# Notebook: a three-helix-face minibinder against an EthD domain-containing protein

The target was an EthD domain-containing protein from Actinomycetota, possibly one domain of a longer chain. The binder was an 82-residue minibinder.

Target sequence: MMMLTCLVRRKPGMSPEEFHRYWRDRHGPFVASTKSGSYVVRYEQHHRALADYPPEDDGGFDGVTVQWFRSRADYEAHVSAPDFAEVWADIERFLDVDRLTYVLTDETAVIVDGDA

Starting binder sequence: SAERERLKAKLKRLKAAVKEIKASIGDPEKFAEAMRELKRVLASPGTELFLAILDILAEYNPEQVGALGDVAIASYERKIAQ

This is the structural model for those sequences.
Amino acid sequence: MMMLTCLVRRKPGMSPEEFHRYWRDRHGPFVASTKSGSYVVRYEQHHRALADYPPEDDGGFDGVTVQWFRSRADYEAHVSAPDFAEVWADIERFLDVDRLTYVLTDETAVIVDGDA
Amino acid sequence: SAERERLKAKLKRLKAAVKEIKASIGDPEKFAEAMRELKRVLASPGTELFLAILDILAEYNPEQVGALGDVAIASYERKIAQ
Repeated sequence: MMMLTCLVRRKPGMSPEEFHRYWRDRHGPFVASTKSGSYVVRYEQHHRALADYPPEDDGGFDGVTVQWFRSRADYEAHVSAPDFAEVWADIERFLDVDRLTYVLTDETAVIVDGDA
Repeated sequence: SAERERLKAKLKRLKAAVKEIKASIGDPEKFAEAMRELKRVLASPGTELFLAILDILAEYNPEQVGALGDVAIASYERKIAQ
């Protein structure tokens, strides 16, 4: 499987509360409804807890996205889908797209796997 | 301000690059040149994912490069209006 991991920062001028609300309640469901999103087998949002923010902006990451694809071909289909421009436009409403950090990986080694 | 002027200059180059992308769809050599300029305008340490996406689009769905370029234009217009 192919995995895209992004470390994200909120758009300049956006509060942490606004960012986390939009990401969870607007962007996530929107992606899930798109053709582009149909190539994603698993989509996780990892939110920095509001309680962990200092009183002043620390310039740090606000969260991590993790998206899983069955193959590199499905990742490429995701970004080349006819509605991907709409997905990217929505990303620009809440993410600082000039400061994205990412890695694509294709191997997961599970070292510890606790039972549910 | 100096930052606003820099953004305006970048926006002007971005608009020209996106226009050339759309005009060159049927001409692989001109399209490749337009892609190089578009990526040059947008390049920074924080835009590497966006540039990688543009490369995938150029290969698999070149007509969508212009659409993604329009999204970038709108983003810069909003930054300048702030």

The structures were computed, and so was every outcome, by comparing how favorably a structure prediction model rated each interface; nothing was measured.

The site on the target combined a greasy helical surface (Val79, Phe84, Ala85, Trp88, Ala89) with charged residues around it: Lys11, Glu76, Glu92 and Asp98. Tyr102 and Leu100 lay at one side. In the starting model, the binder's helix 3 placed Leu49, Phe50, Ile53, Ile56 and Leu57 against this surface, and helix 4 added Leu68 and Val71. Binder Gly46 made a backbone hydrogen bond to target Leu100. Binder Arg78 and Lys79 paired with target Glu92 and Asp98.

Each mutant was built on the baseline, meaning the best design so far.

## 1. F50Y, I53V and A72S

Three changes were made to the binder: F50Y, I53V and A72S. The predicted outcome for binding was a large decline, so the baseline stayed. Tyr50 still lay against target Trp88, as Phe50 had. Val53 kept Val79 and Phe84 but lost Trp88, while residue 72 stayed at the edge near Glu92. The smaller Val53 probably filled the greasy pocket less well, though the three changes were not separated.

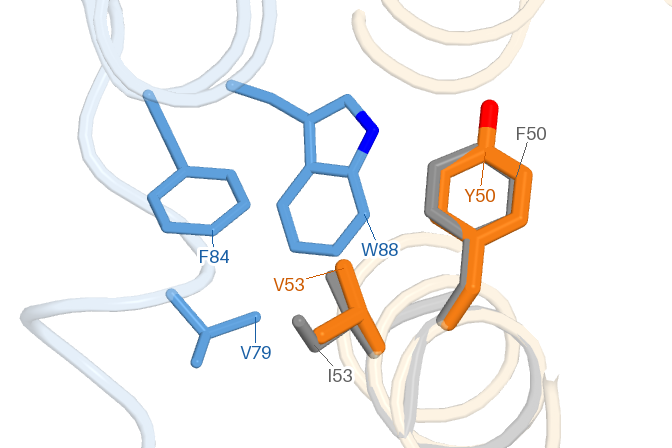
I53V and F50Y on the binder near target Val79, Phe84 and Trp88, with the old side chains gray, the new ones orange and the target's residues blue. Only one of the repeated predictions is pictured each time, with dashes for its possible hydrogen bonds; the text follows the consensus of the predictions, so the two can differ.

## 2. E48W and L68K

The mutant with E48W and L68K was predicted to underperform the baseline by a wide margin, and was dropped. Glu48 had only grazed target Tyr102, whereas Leu68 had rested on Trp88. The model settled on no reliable placement for the mutant, so its new contacts cannot be read. Putting a charged lysine where leucine had met an aromatic ring is a plausible part of the trouble.

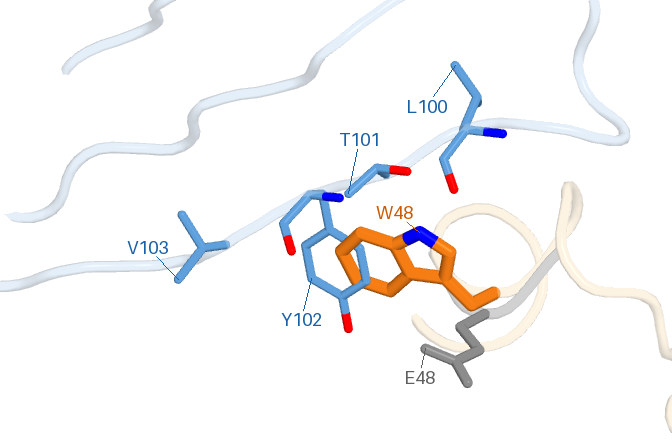
E48W, laid onto the earlier design's pose, near target Leu100, Thr101, Tyr102 and Val103.

## 3. L49V, Y60A and L68I

L49V, Y60A and L68I together were likely a setback, and a large one by prediction; the baseline was kept. Before the changes, Leu49 touched target Tyr102, Tyr60 hydrogen-bonded to Glu76 and lay against it, and Leu68 covered Trp88. Again no dependable pose emerged. Alanine at 60 cannot make the tyrosine's side-chain hydrogen bond, which may have contributed, but the three changes cannot be told apart.

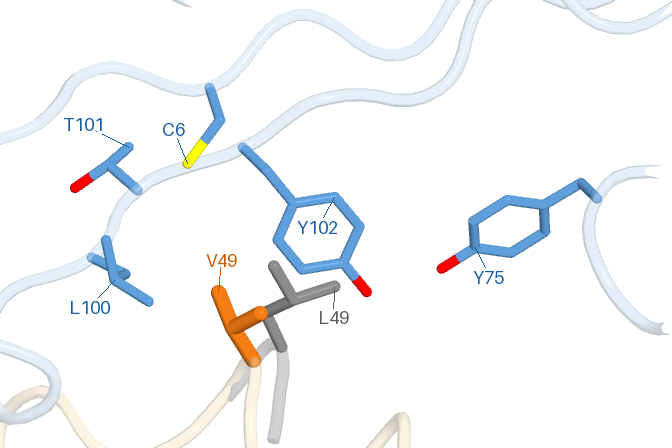
L49V near target Cys6, Tyr75, Leu100, Thr101 and Tyr102.

## 4. N61A and R78D

Against the baseline, N61A with R78D likely won on binding, by a plain margin, and became the new baseline. Asn61 gave up a hydrogen bond to the backbone of target Ser80, but binder Gln64 now made one there. Arg78 had paired with Glu92 while sitting close to the like-charged Lys11; Asp78 instead formed a salt bridge with Lys11. Leu68 also gained contact with Phe84 and Ala85. Replacing a repulsion with an attraction at Lys11 probably helped, although N61A came with it.

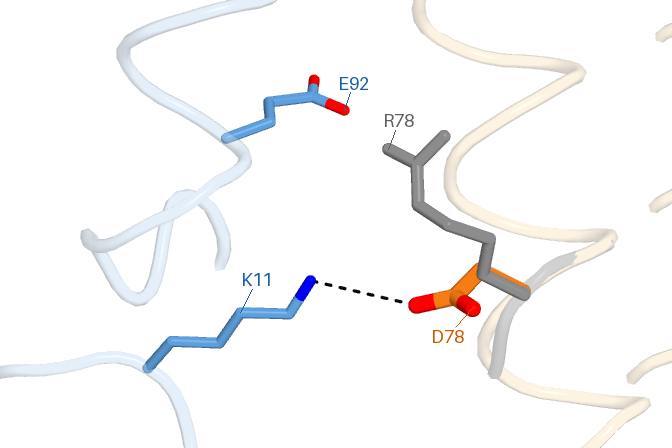
R78D near target Lys11 and Glu92.

## 5. G46F and K79N

After G46F and K79N, the interface with the target was predicted to be far less stable, and the baseline was unchanged. Phe46 reached target Asp98 and Arg99 but lost the backbone hydrogen bond that Gly46 had made to Leu100. Asn79 no longer held Asp98, where Lys79 had formed a salt bridge. The loss of these two polar links is the likeliest reason; new contact from the phenylalanine did not make up for it.

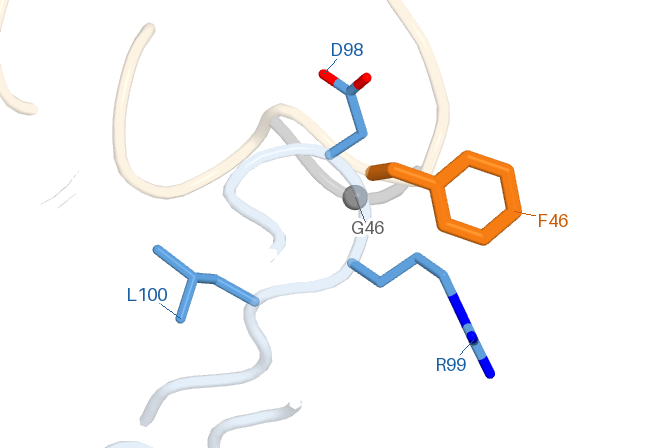
G46F in the binder's loop near target Asp98, Arg99 and Leu100.

## 6. P45F, A52K and Y76L

Three changes were made to the binder: P45F, A52K and Y76L. The predicted outcome for binding was a plain decline, and the mutant was set aside. Phe45 moved from the edge of target Leu100 to the edge of Asp98. Lys52 gained contact with Tyr102 but came near the like-charged Arg72 of the target. Leu76 lost a marginal touch on Asp98. Gly46's backbone bond to Leu100 also disappeared. Charge repulsion at Arg72 may have contributed.

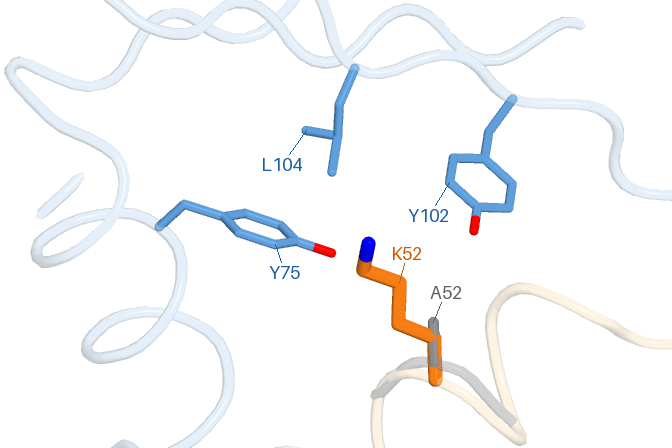
A52K near target Tyr75, Tyr102 and Leu104.

## 7. L49A and V71R

The mutant with L49A and V71R was predicted to fall far short of the baseline, which stayed in place. Ala49 still touched target Tyr102 and also met Leu100. Arg71 kept Trp88 and Ala89, lost Ala85, and gained a salt bridge with Glu92. Elsewhere, Gly46 lost its bond to Leu100 and Ser75 its bond to Glu92. The added salt bridge probably did not repay swapping a compact greasy residue for a long charged one, though L49A may share the blame.

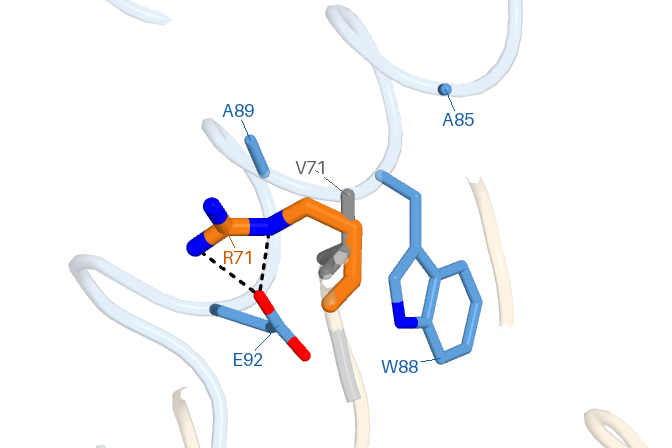
V71R near target Ala85, Trp88, Ala89 and Glu92.

## 8. I53L, L57R and K79Q

I53L, L57R and K79Q were likely a setback, again a large one by prediction, and were not carried forward. In the baseline, Ile53 nestled among target Val79, Phe84 and Trp88, Leu57 lay on Ser80, and Lys79 paired with Asp98. The mutant's placement was too uncertain to assign new contacts. Neutral glutamine cannot form lysine's salt bridge with Asp98, one possible cost among the three changes.

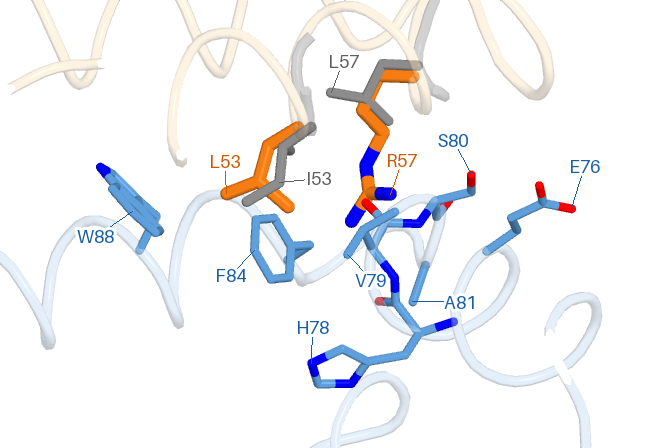
I53L and L57R, laid onto the earlier design's pose, near target residues including Glu76, Val79, Ser80, Phe84 and Trp88.

## 9. Y60K and Q64N

Against the baseline, Y60K with Q64N likely won on binding, by a plain margin, and the pair was carried forward. Tyr60 had hydrogen-bonded to target Glu76; Lys60 formed a salt bridge with it. Asn64 preserved the hydrogen bond to the backbone of Ser80 that Gln64 had made. Opposite charges at Glu76 offer a sensible explanation, but the pair was not split.

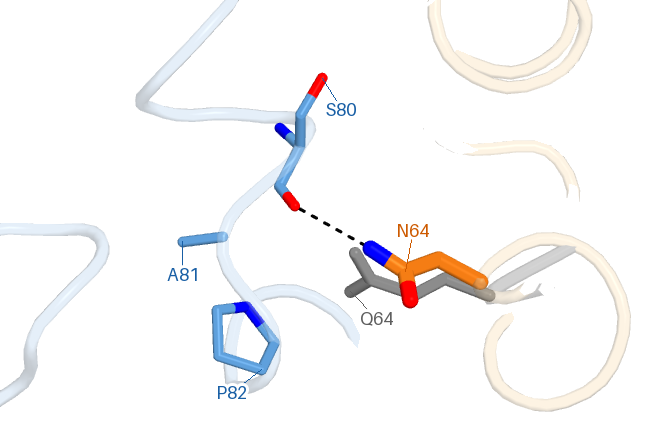
Q64N near target Ser80, Ala81 and Pro82.

## 10. I53Q and L57E

After I53Q and L57E, the interface with the target was predicted to be far less stable, so the baseline remained. Ile53 had occupied the greasy patch of target Val79, Phe84 and Trp88, with Leu57 beside Ser80. No trustworthy pose was found for the mutant. A polar glutamine in place of Ile53 likely suited that patch poorly; the separate effect of Glu57 is unknown.

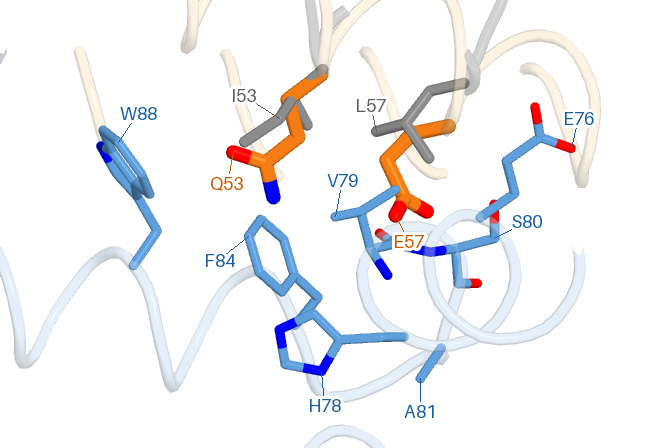
I53Q and L57E, laid onto the earlier design's pose, near target residues including Glu76, Val79, Ser80, Phe84 and Trp88.

## 11. I56Y and A67M

Two changes were made to the binder: I56Y and A67M. The predicted outcome for binding was a plain decline, and neither was kept. Tyr56 held on to target Glu76 and Val79 but let go of Tyr75. Met67 only skimmed Pro82 and Ala85. Leu49 gained Trp88 while Ile53 lost it, and Lys60's salt bridge with Glu76 was gone. The bulkier tyrosine may have disturbed its neighbors.

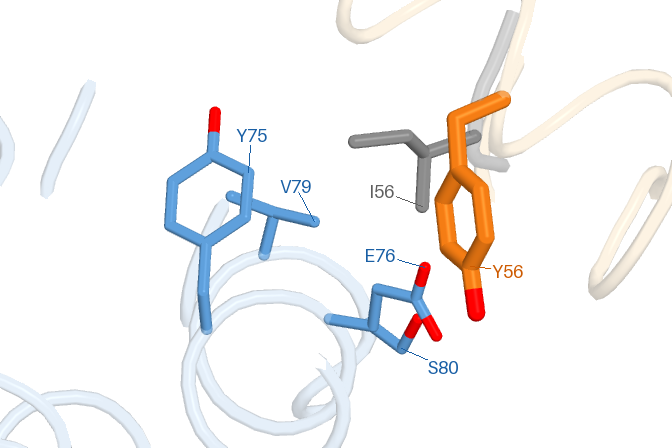
I56Y, in the mutant that also carried A67M, near target Tyr75, Glu76, Val79 and Ser80.

## 12. L49I and I56L

The mutant with L49I and I56L was predicted to underperform the baseline plainly, and was dropped. Ile49 kept target Tyr102 and added Leu100; Leu56 kept Tyr75, Glu76 and Val79. The listed contacts therefore do not explain the decline. A subtle difference in fit between these similarly sized, branched side chains is possible.

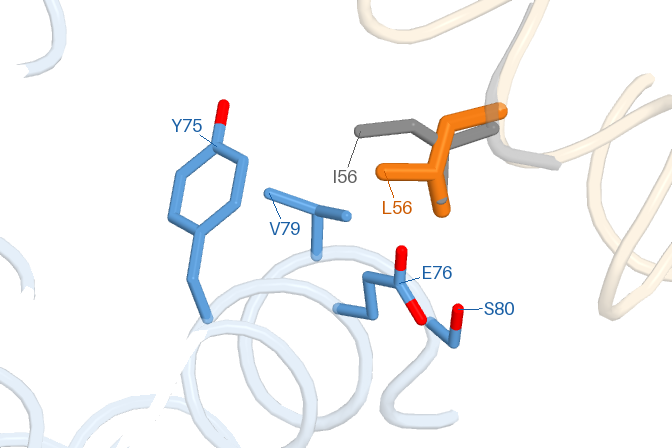
I56L near target Tyr75, Glu76, Val79 and Ser80.

## 13. I56Y and L68V

I56Y, this time with L68V, was likely a setback, and a large one by prediction; the baseline stood. Ile56 had covered target Tyr75, Glu76 and Val79, while Leu68 had covered Phe84, Ala85 and Trp88. The mutant had no well-defined pose. Valine is smaller than leucine and may have left the surface around Trp88 less filled, but the two effects remain tangled.

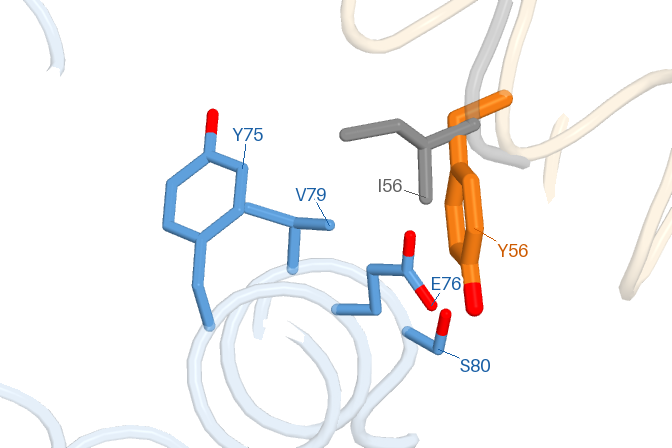
I56Y, in the mutant that also carried L68V, near target Tyr75, Glu76, Val79 and Ser80.

## 14. L49M, I53L and L57F

Against the baseline, L49M, I53L and L57F likely lost on binding by a large margin, and were discarded. Met49 added target Leu100 to Tyr102, Leu53 kept all three of its partners, and Phe57 reached Val79 and Phe84 as well as Ser80. Yet Gly46 lost its backbone bond to Leu100, Ile56 lost Tyr75, and Leu68 lost Phe84. The larger Phe57 may have crowded the surface and displaced these neighbors.

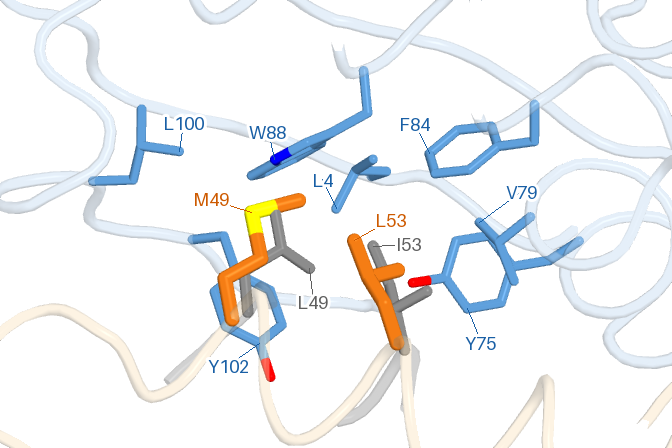
I53L and L49M near target residues including Val79, Phe84, Trp88, Leu100 and Tyr102.

## 15. P45F, G46N and I56V

After P45F, G46N and I56V, the interface with the target was predicted to be far less stable, and the baseline did not move. Phe45 and Asn46 each made only slight contact with target Asp98, and the backbone bond from position 46 to Leu100 was lost. Val56 kept Glu76 and Val79 but not Tyr75. Leu49 gained Trp88 and Ala61 gained Ser80. The shorter Val56 probably covered less of the surface, one cost among several.

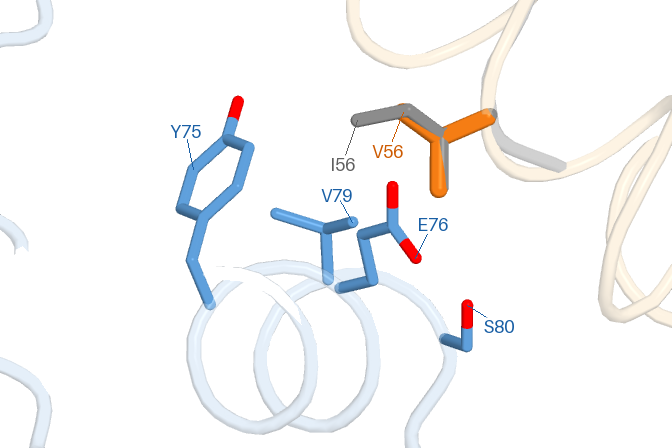
I56V near target Tyr75, Glu76, Val79 and Ser80.

## 16. V71I and K79T

Two changes were made to the binder: V71I and K79T. The predicted outcome for binding was a plain decline, so both were left out. Ile71 kept target Ala85 and Ala89 and picked up Glu92, but lost Trp88. Thr79 had no lasting contact where Lys79 had paired with Asp98, and Asp78's salt bridge with Lys11 also vanished. Losing two charge pairs is a reasonable explanation.

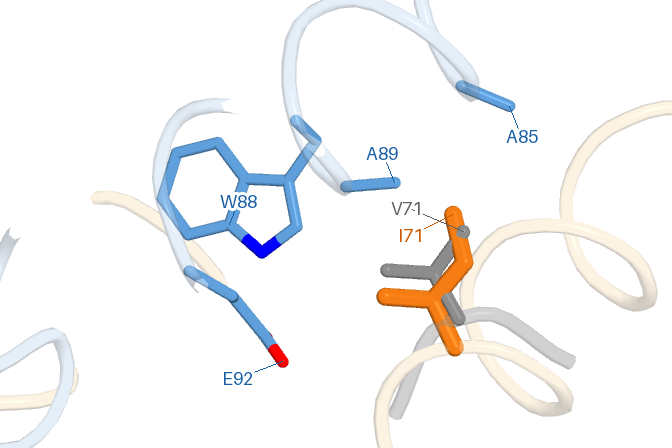
V71I near target Ala85, Trp88, Ala89 and Glu92.

## 17. E33A, L57Q and S75H

The mutant with E33A, L57Q and S75H was predicted to outbind the baseline by a plain margin, and replaced it. Residue 33 touched nothing on the target before or after. Gln57 stayed against target Ser80 and gained a hydrogen bond to the backbone of Val79. Ser75 had hydrogen-bonded to Glu92; His75 lay against Glu92, Val97 and Asp98 and hydrogen-bonded to Asp98. Val71 also gained Glu92. The added polar contacts probably helped, without showing which change mattered most.

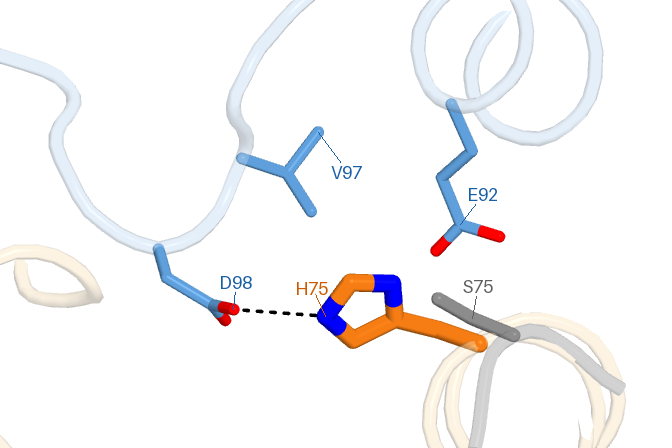
S75H near target Glu92, Val97 and Asp98.

## The final design

This last mutant was the overall best, predicted to bind far better than the starting design. It carried E33A, L57Q, Y60K, N61A, Q64N, S75H and R78D, and its modelled interface was confident.

Final binder sequence: SAERERLKAKLKRLKAAVKEIKASIGDPEKFAAAMRELKRVLASPGTELFLAILDIQAEKAPENVGALGDVAIAHYEDKIAQ

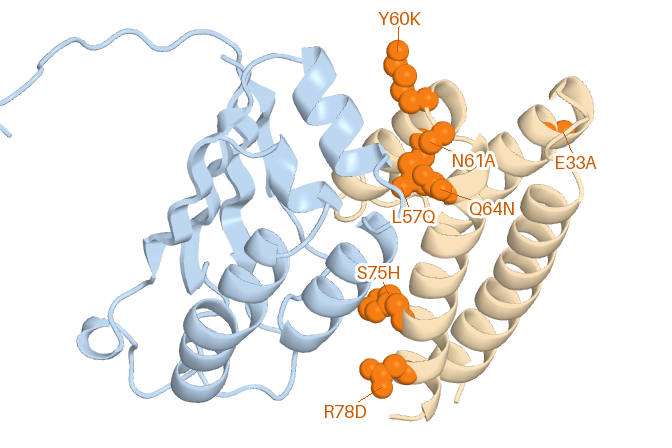
The whole final complex, with the target pale blue, the binder pale orange and the side chains that differ from the start shown as orange spheres.

## What this target wants from a binder

Every mutant combined changes, so these lessons describe what the predictions favor, not proven single effects.

The greasy core favored the original residues: Phe50 on target Trp88, Ile53 on Val79, Phe84 and Trp88, Ile56 on Tyr75, Glu76 and Val79, Leu68 on Phe84, Ala85 and Trp88, and Val71 across Ala85, Trp88 and Ala89. Every mutant that altered one of them was predicted to be worse, even when many contacts survived. Leu49, on Tyr102, followed the same pattern. Polar, charged or merely resized replacements there are best avoided.

Around that core, the predictions favored matched polarity. Asp78 suited Lys11, Lys60 suited Glu76, and Lys79 suited Asp98; asparagine, glutamine and threonine at 79 all appeared in losing mutants. Asn64 and Gln57 could reach backbone on the target's helix, and His75 served Glu92 and Asp98. At 57, arginine, glutamate and phenylalanine all came with losses.

Gly46 is worth keeping for its backbone bond to Leu100, since both replacements lost that bond. Above all, new contacts should not come at the cost of the greasy core or its charge pairs.